Client: My target is a MarR family transcriptional regulator from Verrucomicrobiota: MKTNPTSALAVDADRLADFVLFTQRSCILSLSSELHRGSISFPQFFLLAYLASEDYLTMSDIAKKMGHSTAAATGLVDRIEKLNYVERVHAAEDRRKIMVRITPKGADLVARMRREIASSLSDVMSEMDEEESDTLDHANRALAGRSL

The starting design is a 94-residue minibinder: GKEELKEAFELAKKVIQVVDLLLERLAKKGPGNAKEINKARKNLKKFLAYLKKKYKEVMAEEEDEEEGKEDRKKLIHILFTVIRQQLDNAYDFN

Predicted starting complex, target first:
């Protein structure tokens, strides 16, 4: 789930920023033993994490979040549905509209992976000195005053 | 203005430097993860270098030109977007 590196180098700073930030997130997630074992892929985890924070998403929503191909989104959903991490359901307002929802099994996997990652990062964050903490606090205050 | 752009760039730079230090410490926690973490650190440093180059280009433009004003506005937006995303990455485990 990353931009084409060649395309990123040919476009403005926004696209390069997205590539760098995606790479950072992928490296942090590599701390998970589940991803290390190869039980699921990074795109599968990202989708499950989104679904854990939402009630459910349409296939169109998933395509948008995952990079705009409905064919790619369908394939991704098919793979994690086979693992029983998600299920397809009909929207209450329109039964022809298919929604995707995380299962309890999928939610448990996300929770375990988040705990592993959080444990690894907690030690690092607890080691921040005052200058580092002040920098992040300043940045938080600066963001609070801006409309993004 | 140019002063707002300067402040945004300096803040983005400081945040990126803190994040790089956090990634460095994370790489030391486990040898199995260091390769991917150091790859991310290299990309982050390249990104900061790119931002610095773009910042210098935009700061060199005439302050009152319409293209220059738009370039500063766009870069300020990018810089604060970067700051927000870096903070999200730093606090994501909570």
């Amino acid at each position: 789930m990353k931009t084409n590196p060649t395309s990123a180098l040919a476009v403005d700073a926004d696209r390069l920023a997205d590539f760098v930030l995606f790479t950072q997130r992928s490296c942090i997630l590599s701390l998970s033993s589940e991803l290390h074992r190869g039980s699921i892929s990074f795109p599968q985890f990202f989708l499950l994490a989104y679904l854990a924070s939402e009630d459910y998403l349409t296939m169109s929503d998933i395509a948008k979040k995952m990079g705009h191909s409905t064919a790619a989104a369908t394939g991704l959903v098919d793979r994690i549905e086979k693992l029983n991490y998600v299920e397809r359901v009909h929207a209450a307002e329109d039964r022809r509209k298919i929604m995707v929802r995380i299962t309890p099994k999928g939610a448990d996997l996300v929770a375990r992976m988040r705990r592993e990652i959080a444990s690894s990062l907690s030690d690092v964050m607890s080691e921040m000195d005052e200058e580092e903490s002040d920098t992040l606090d300043h940045a938080n205050r600066a963001l609070a005053g801006r409309s993004l | 203005g140019k002063e707002e752009l300067k402040e945004a760039f300096e803040l983005a730079k400081k945040v990126i430097q803190v994040v790089d230090l956090l990634l460095e410490r994370l790489a030391k926690k486990g040898p199995g993860n260091a390769k991917e973490i150091n790859k991310a650190r290299k990309n982050l440093k390249k990104f900061l270098a790119y931002l610095k180059k773009k910042y210098k280009e935009v700061m060199a433009e005439e302050e009152d030109e319409e293209e220059g004003k738009e370039d500063r506005k766009k870069l300020i937006h990018i810089l604060f977007t970067v700051i927000r995303q870096q903070l999200d990455n730093a606090y994501d485990f909570n």

How does it sit?

Consultant: Every structure and every shift in binding here is a prediction, with no measurement behind it. The binder uses three helices. The first lays Leu11, Val18, Leu22 and Leu26 along a target surface that includes Ala139, Leu136 and Val124. The second sets Phe47 and Tyr50 against target Leu16, and the third gathers Phe80, Ile83 and Arg84 around target Leu143.

Client: What does Y50W+I83R do?

Consultant: It scores far below the start. Binder Tyr50 originally rests on target Ala13 and Leu16, and binder Ile83 on target Leu143. The variant cannot be placed reliably. A larger ring or a charge may fit these nonpolar patches poorly, but the two effects cannot be separated.

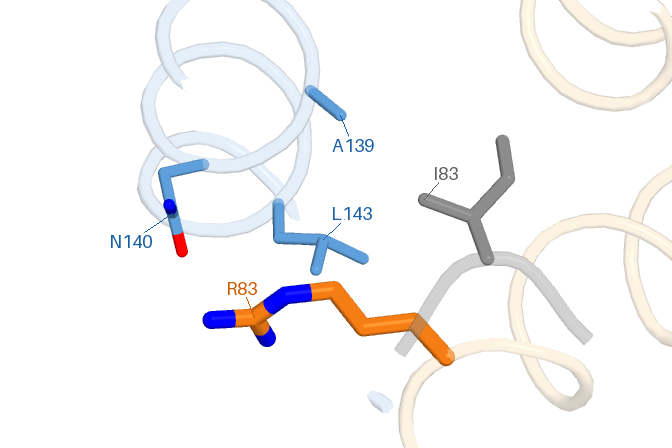
I83R is overlaid on the earlier pose near target Ala139, Asn140 and Leu143, with the old side chain gray, the new orange and the target blue. The close-ups each come from a single predicted structure, whose polar contacts are dashed; the text follows the consensus of the predictions, so the two can differ.

Client: And K29F?

Consultant: That is expected to hurt. Binder Lys29 lies against target Asp123 and Val124 and forms a salt bridge with Glu127. With phenylalanine the binding arrangement is uncertain, plausibly because a ring cannot pair with this acidic patch.

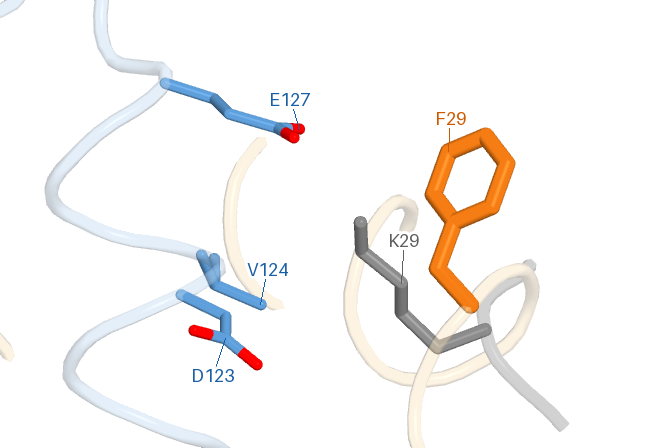
K29F is shown with target Asp123, Val124 and Glu127.

Client: What about G30H?

Consultant: It scores far above the start and becomes the best design so far. Gly30, in a binder loop, has no lasting contact, whereas histidine leans on target Leu31 and hydrogen-bonds to Ser120. Its ring offers both a flat face and polar nitrogens, which probably suits that mixed site. Binder Asn33 also gains a hydrogen bond to target Ser30.

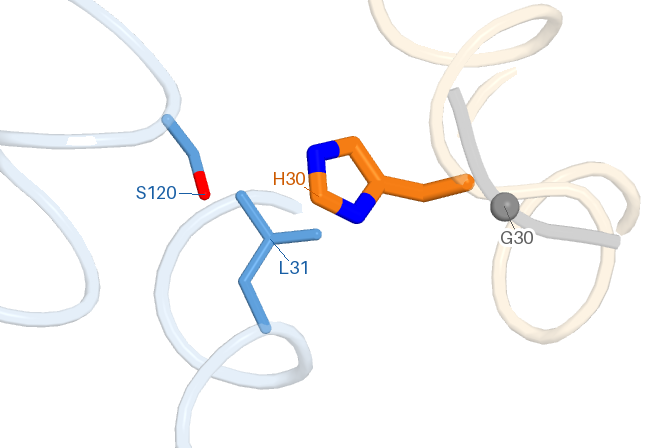
G30H is shown with target Leu31 and Ser120.

Client: With His30 kept, how does E4Y+L11T+L75G fare?

Consultant: It is far inferior by the score, and its position on the target is unclear. It removes binder Glu4, which pairs with target Arg146, binder Leu11, which covers target His138 and Ala139, and binder Leu75, which grazes target Leu9. Glycine may also loosen the third helix, but no single replacement can be blamed.

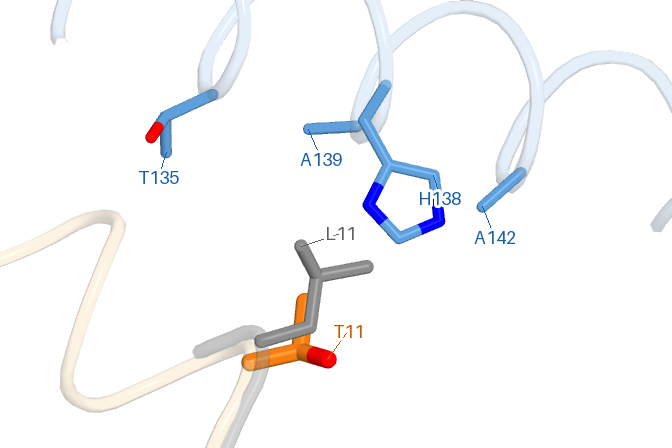
L11T is overlaid on the earlier pose near target His138 and Ala139.

Client: And L11S+L23K?

Consultant: This pair scores below the G30H design. Binder Ser11 only brushes target Ala139, giving up leucine's packing. Binder Lys23 hydrogen-bonds to target Gln24, which leucine hardly reaches, but binder Gln86 loses its own bond to that residue. Lost nonpolar coverage may be the cost, though the replacements are not separated.

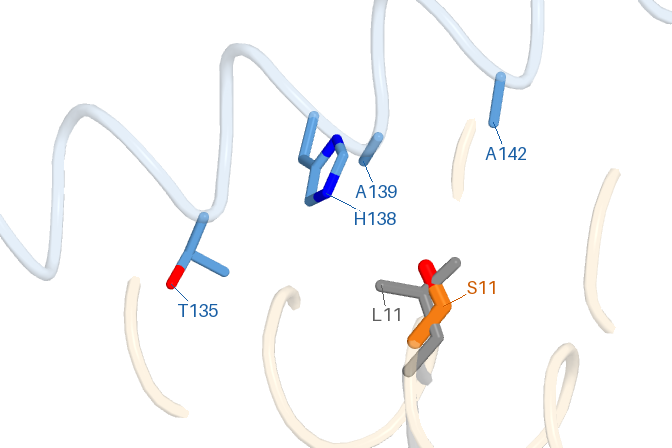
L11S appears beside target His138 and Ala139.

Client: What happens with A40L?

Consultant: It is expected to hurt. Binder Ala40 sits on target Cys27, and leucine reaches Thr23 and Gln24 as well. However, binder Asn33 loses a hydrogen bond to target Ser30, and binder Leu44 leaves target Val20. The extra bulk seems to disturb the seating of the second helix.

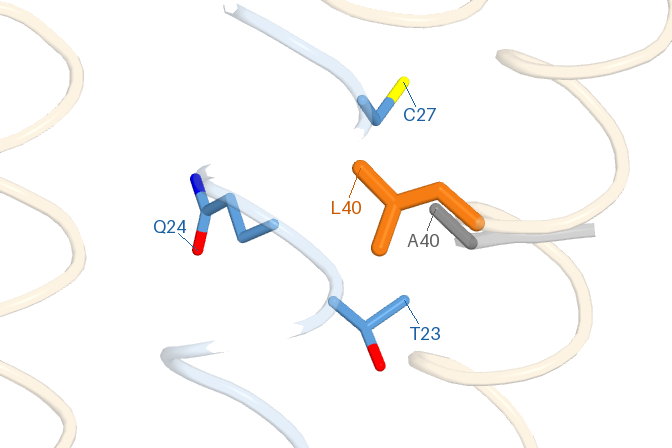
A40L appears beside target Thr23, Gln24 and Cys27.

Client: How about L44F+R84P+L87I?

Consultant: That variant falls far below the best design so far by the score. Beforehand, binder Leu44 meets target Val20, binder Arg84 meets target Leu143 and Leu148, and binder Leu87 meets target Leu136, Ala139 and Asn140. Afterward no dependable arrangement emerges. Proline tends to break helices and is a natural suspect, but the others may contribute.

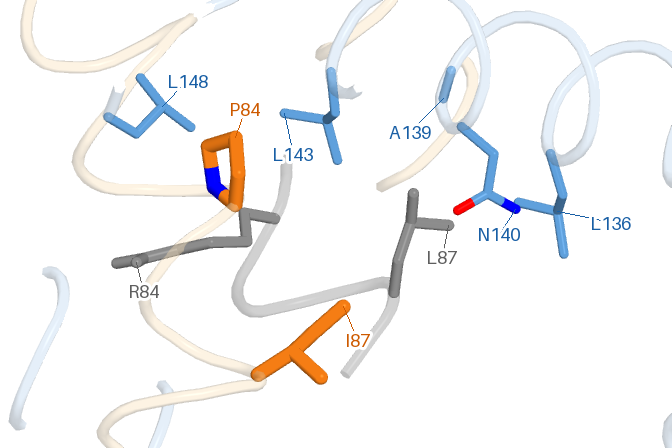
R84P+L87I is overlaid on the earlier pose near target Leu136, Asn140 and Leu143.

Client: And N33W?

Consultant: It is inferior by the score. Binder Asn33 hydrogen-bonds to both the side chain and the backbone of target Ser30. Tryptophan instead bonds to the backbone of target Leu31 and lies against Leu31 and Ser120, while binder Lys29 loses its packing on target Asp123. The small amide appears to fit this spot better.

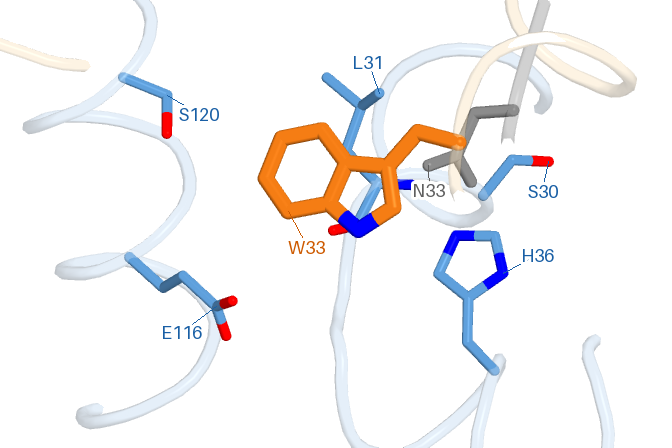
N33W is drawn with target Ser30, Leu31 and Ser120.

Client: What does L21R+L44I give?

Consultant: The score is about level, so neither is kept. Binder Arg21 turns leucine's faint contact with target Glu132 into a salt bridge, and binder Ile44 covers target Val20 as leucine does. A new charge pair need not bring a net gain, perhaps because both partners must shed water.

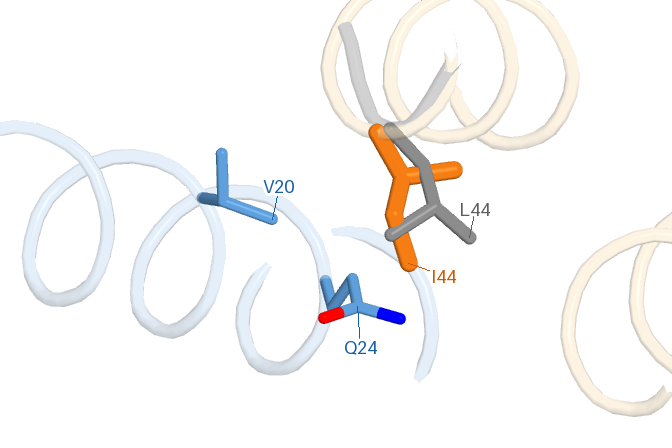
L44I is drawn with target Val20 and Gln24.

Client: And F47I+E67M+F80E?

Consultant: Together they are expected to hurt. Binder Phe47 spans target Leu16, Ala17 and Val20, but isoleucine misses Ala17. Binder Glu80 gains a salt bridge to target Arg146 yet lacks phenylalanine's contact with target Leu148. Binder position 67 has no steady partner either way. Reduced aromatic packing may outweigh the added bridge.

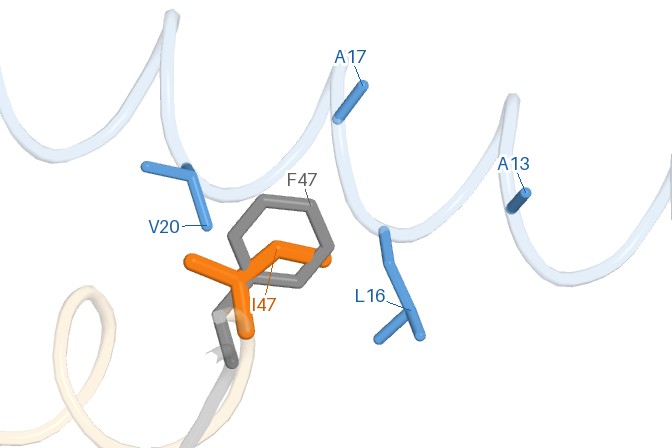
F47I is shown against target Leu16, Ala17 and Val20.

Client: How does L21R+A90I compare?

Consultant: It scores above the G30H design, and both replacements carry forward. Binder Arg21 again pairs with target Glu132. Binder Ala90 rests on target Met125, while isoleucine only skims Leu121, Met125 and Leu136. Nearby, binder Asp92 gains a salt bridge to target Arg25 and a backbone hydrogen bond to target Arg114, and binder Phe93 reaches target Ala118. Since L21R+L44I makes no difference, Ile90 may be resettling the binder's tail, though it is never tested alone.

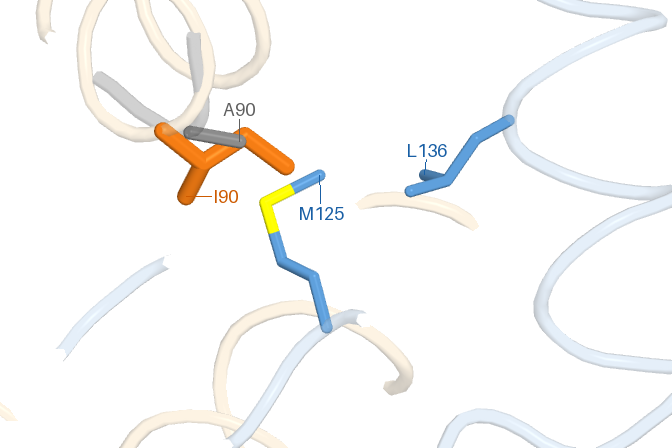
A90I is shown against target Met125 and Leu136.

Client: From there, what about F80R+D92N+N94Q?

Consultant: It scores about the same and is set aside. Binder Arg80 keeps target Leu143, drops Leu148 and brings a like charge near Arg146. Binder Asn92 loses aspartate's links, while binder Gln94 gains a backbone hydrogen bond to target Arg25. The contacts do not explain why the losses cost so little.

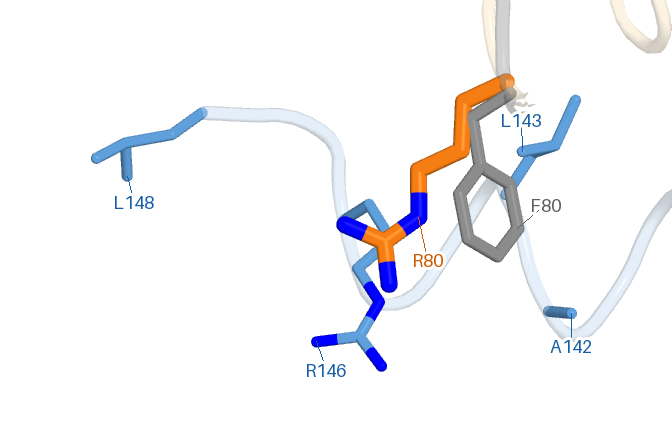
F80R appears with target Leu143, Arg146 and Leu148.

Client: And E70K+I83M?

Consultant: The score hardly moves, so the design stays as it is. Binder position 70 has no stable target contact with either charge. Binder Met83 touches target Ala139 and Leu143 only lightly, where isoleucine packs against Leu143, suggesting some tolerance for another nonpolar shape.

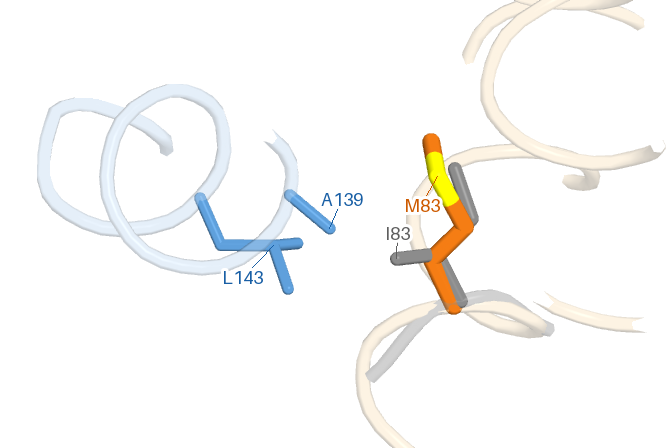
I83M appears with target Ala139 and Leu143.

Client: What does I78L do?

Consultant: It is expected neither to help nor to hurt, and is not kept. Both side chains at binder position 78 rest on target Ala13, so the placement of the branch seems unimportant.

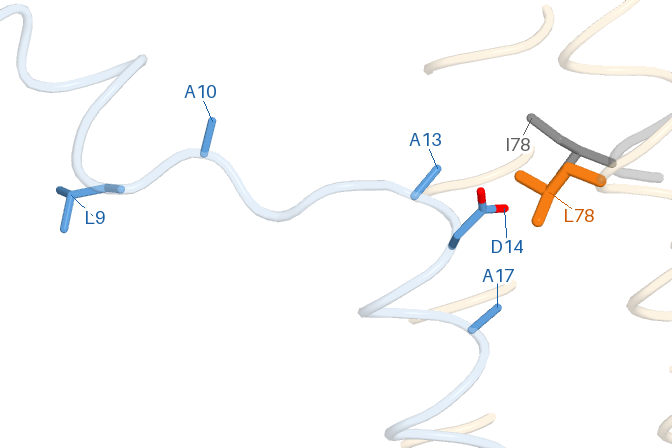
I78L is drawn near target Ala10, Ala13 and Ala17.

Client: And R84E?

Consultant: It roughly ties the best design so far, and binder Arg84 stays. Glutamate still lies on target Leu143, although both it and binder Phe80 lack the earlier contact with target Leu148. Neither the sign of this charge nor that contact appears critical.

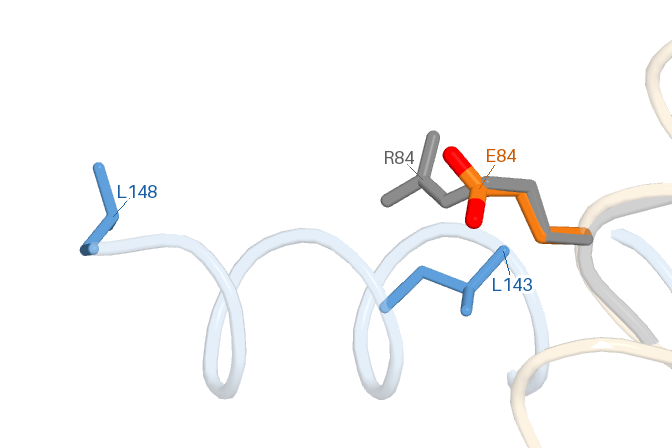
R84E is drawn near target Leu143 and Leu148.

Client: How does F80R+Q85G+I90L fare?

Consultant: It is superior by the score and becomes the best design so far. Binder Leu90 settles onto target Met125, which isoleucine only skims. Binder Gly85 gives up most of glutamine's contact with target Leu21, but binder Gln86 now packs there, and binder Asn89 bonds to that leucine's backbone and lies against target Arg25. Binder Arg80 keeps target Leu143 while sitting near the like charge of Arg146. Leucine's fit or the room left by glycine may explain the gain, but neither is isolated.

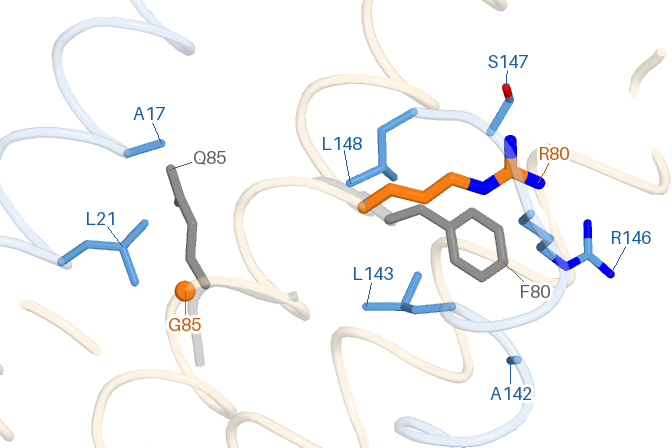
F80R+Q85G is shown with target Leu21, Leu143 and Arg146.

Client: With those kept, what about K29R+E67D?

Consultant: The score is essentially unchanged, so neither carries forward. Binder Arg29 retains lysine's salt bridges to target Asp123 and Glu127, though not its packing on Val124. Binder Asp67 loses a glancing contact with target Asn4. Taken with K29F, this suggests that positive charge is what counts at binder position 29.

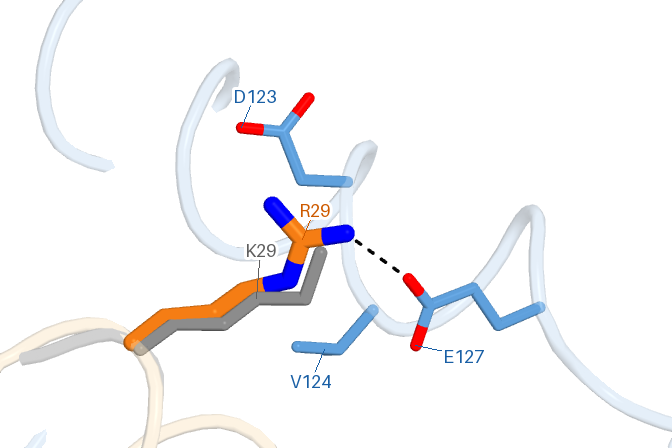
K29R is shown with target Asp123, Val124 and Glu127.

Client: And D88E?

Consultant: It scores on a par with the best design so far and is not adopted. Either acid at binder position 88 scarcely reaches target Arg25. Binder Arg80 loses its packing on target Leu143, at no evident cost.

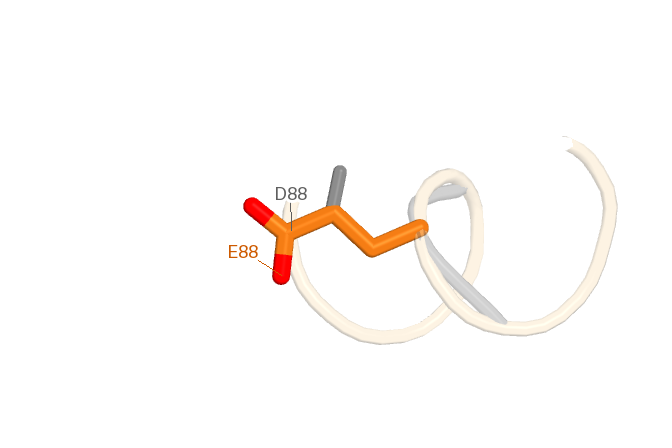
D88E is shown with no target residue close enough to draw.

Client: Which design is best overall?

Consultant: The one carrying L21R+G30H+F80R+Q85G+A90L, which scores far above the start and has a confidently predicted interface: GKEELKEAFELAKKVIQVVDRLLERLAKKHPGNAKEINKARKNLKKFLAYLKKKYKEVMAEEEDEEEGKEDRKKLIHILRTVIRGQLDNLYDFN

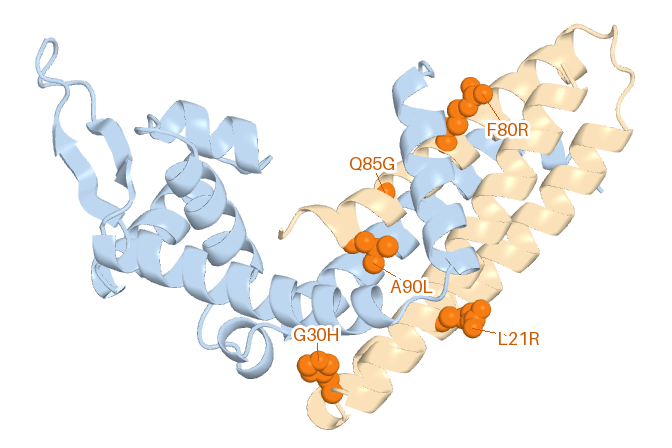
The whole final complex has the target in pale blue, the binder in pale orange and the side chains that differ from the start as orange spheres.

Client: So what does this target want from a binder?

Consultant: The predictions favor broad nonpolar coverage: binder Leu11, Val18, Leu22 and Leu26 along the target's Ser120 to Ala139 stretch, binder Phe47 and Tyr50 over target Leu16, a nonpolar binder residue 83 on target Leu143, and binder Leu90 on target Met125. The clearest single gain is binder His30, joining target Leu31 and Ser120. Around it, they favor a positive binder residue 29 for target Asp123 and Glu127, binder Asn33 for target Ser30, and a small binder residue 40 against target Cys27.

They disfavor phenylalanine at binder position 29 and added bulk at 33 or 40. With less certainty, because the replacements come in groups, they also argue against small polar residues at binder position 11, losing the ring at 47, arginine at 83 and proline in the third helix.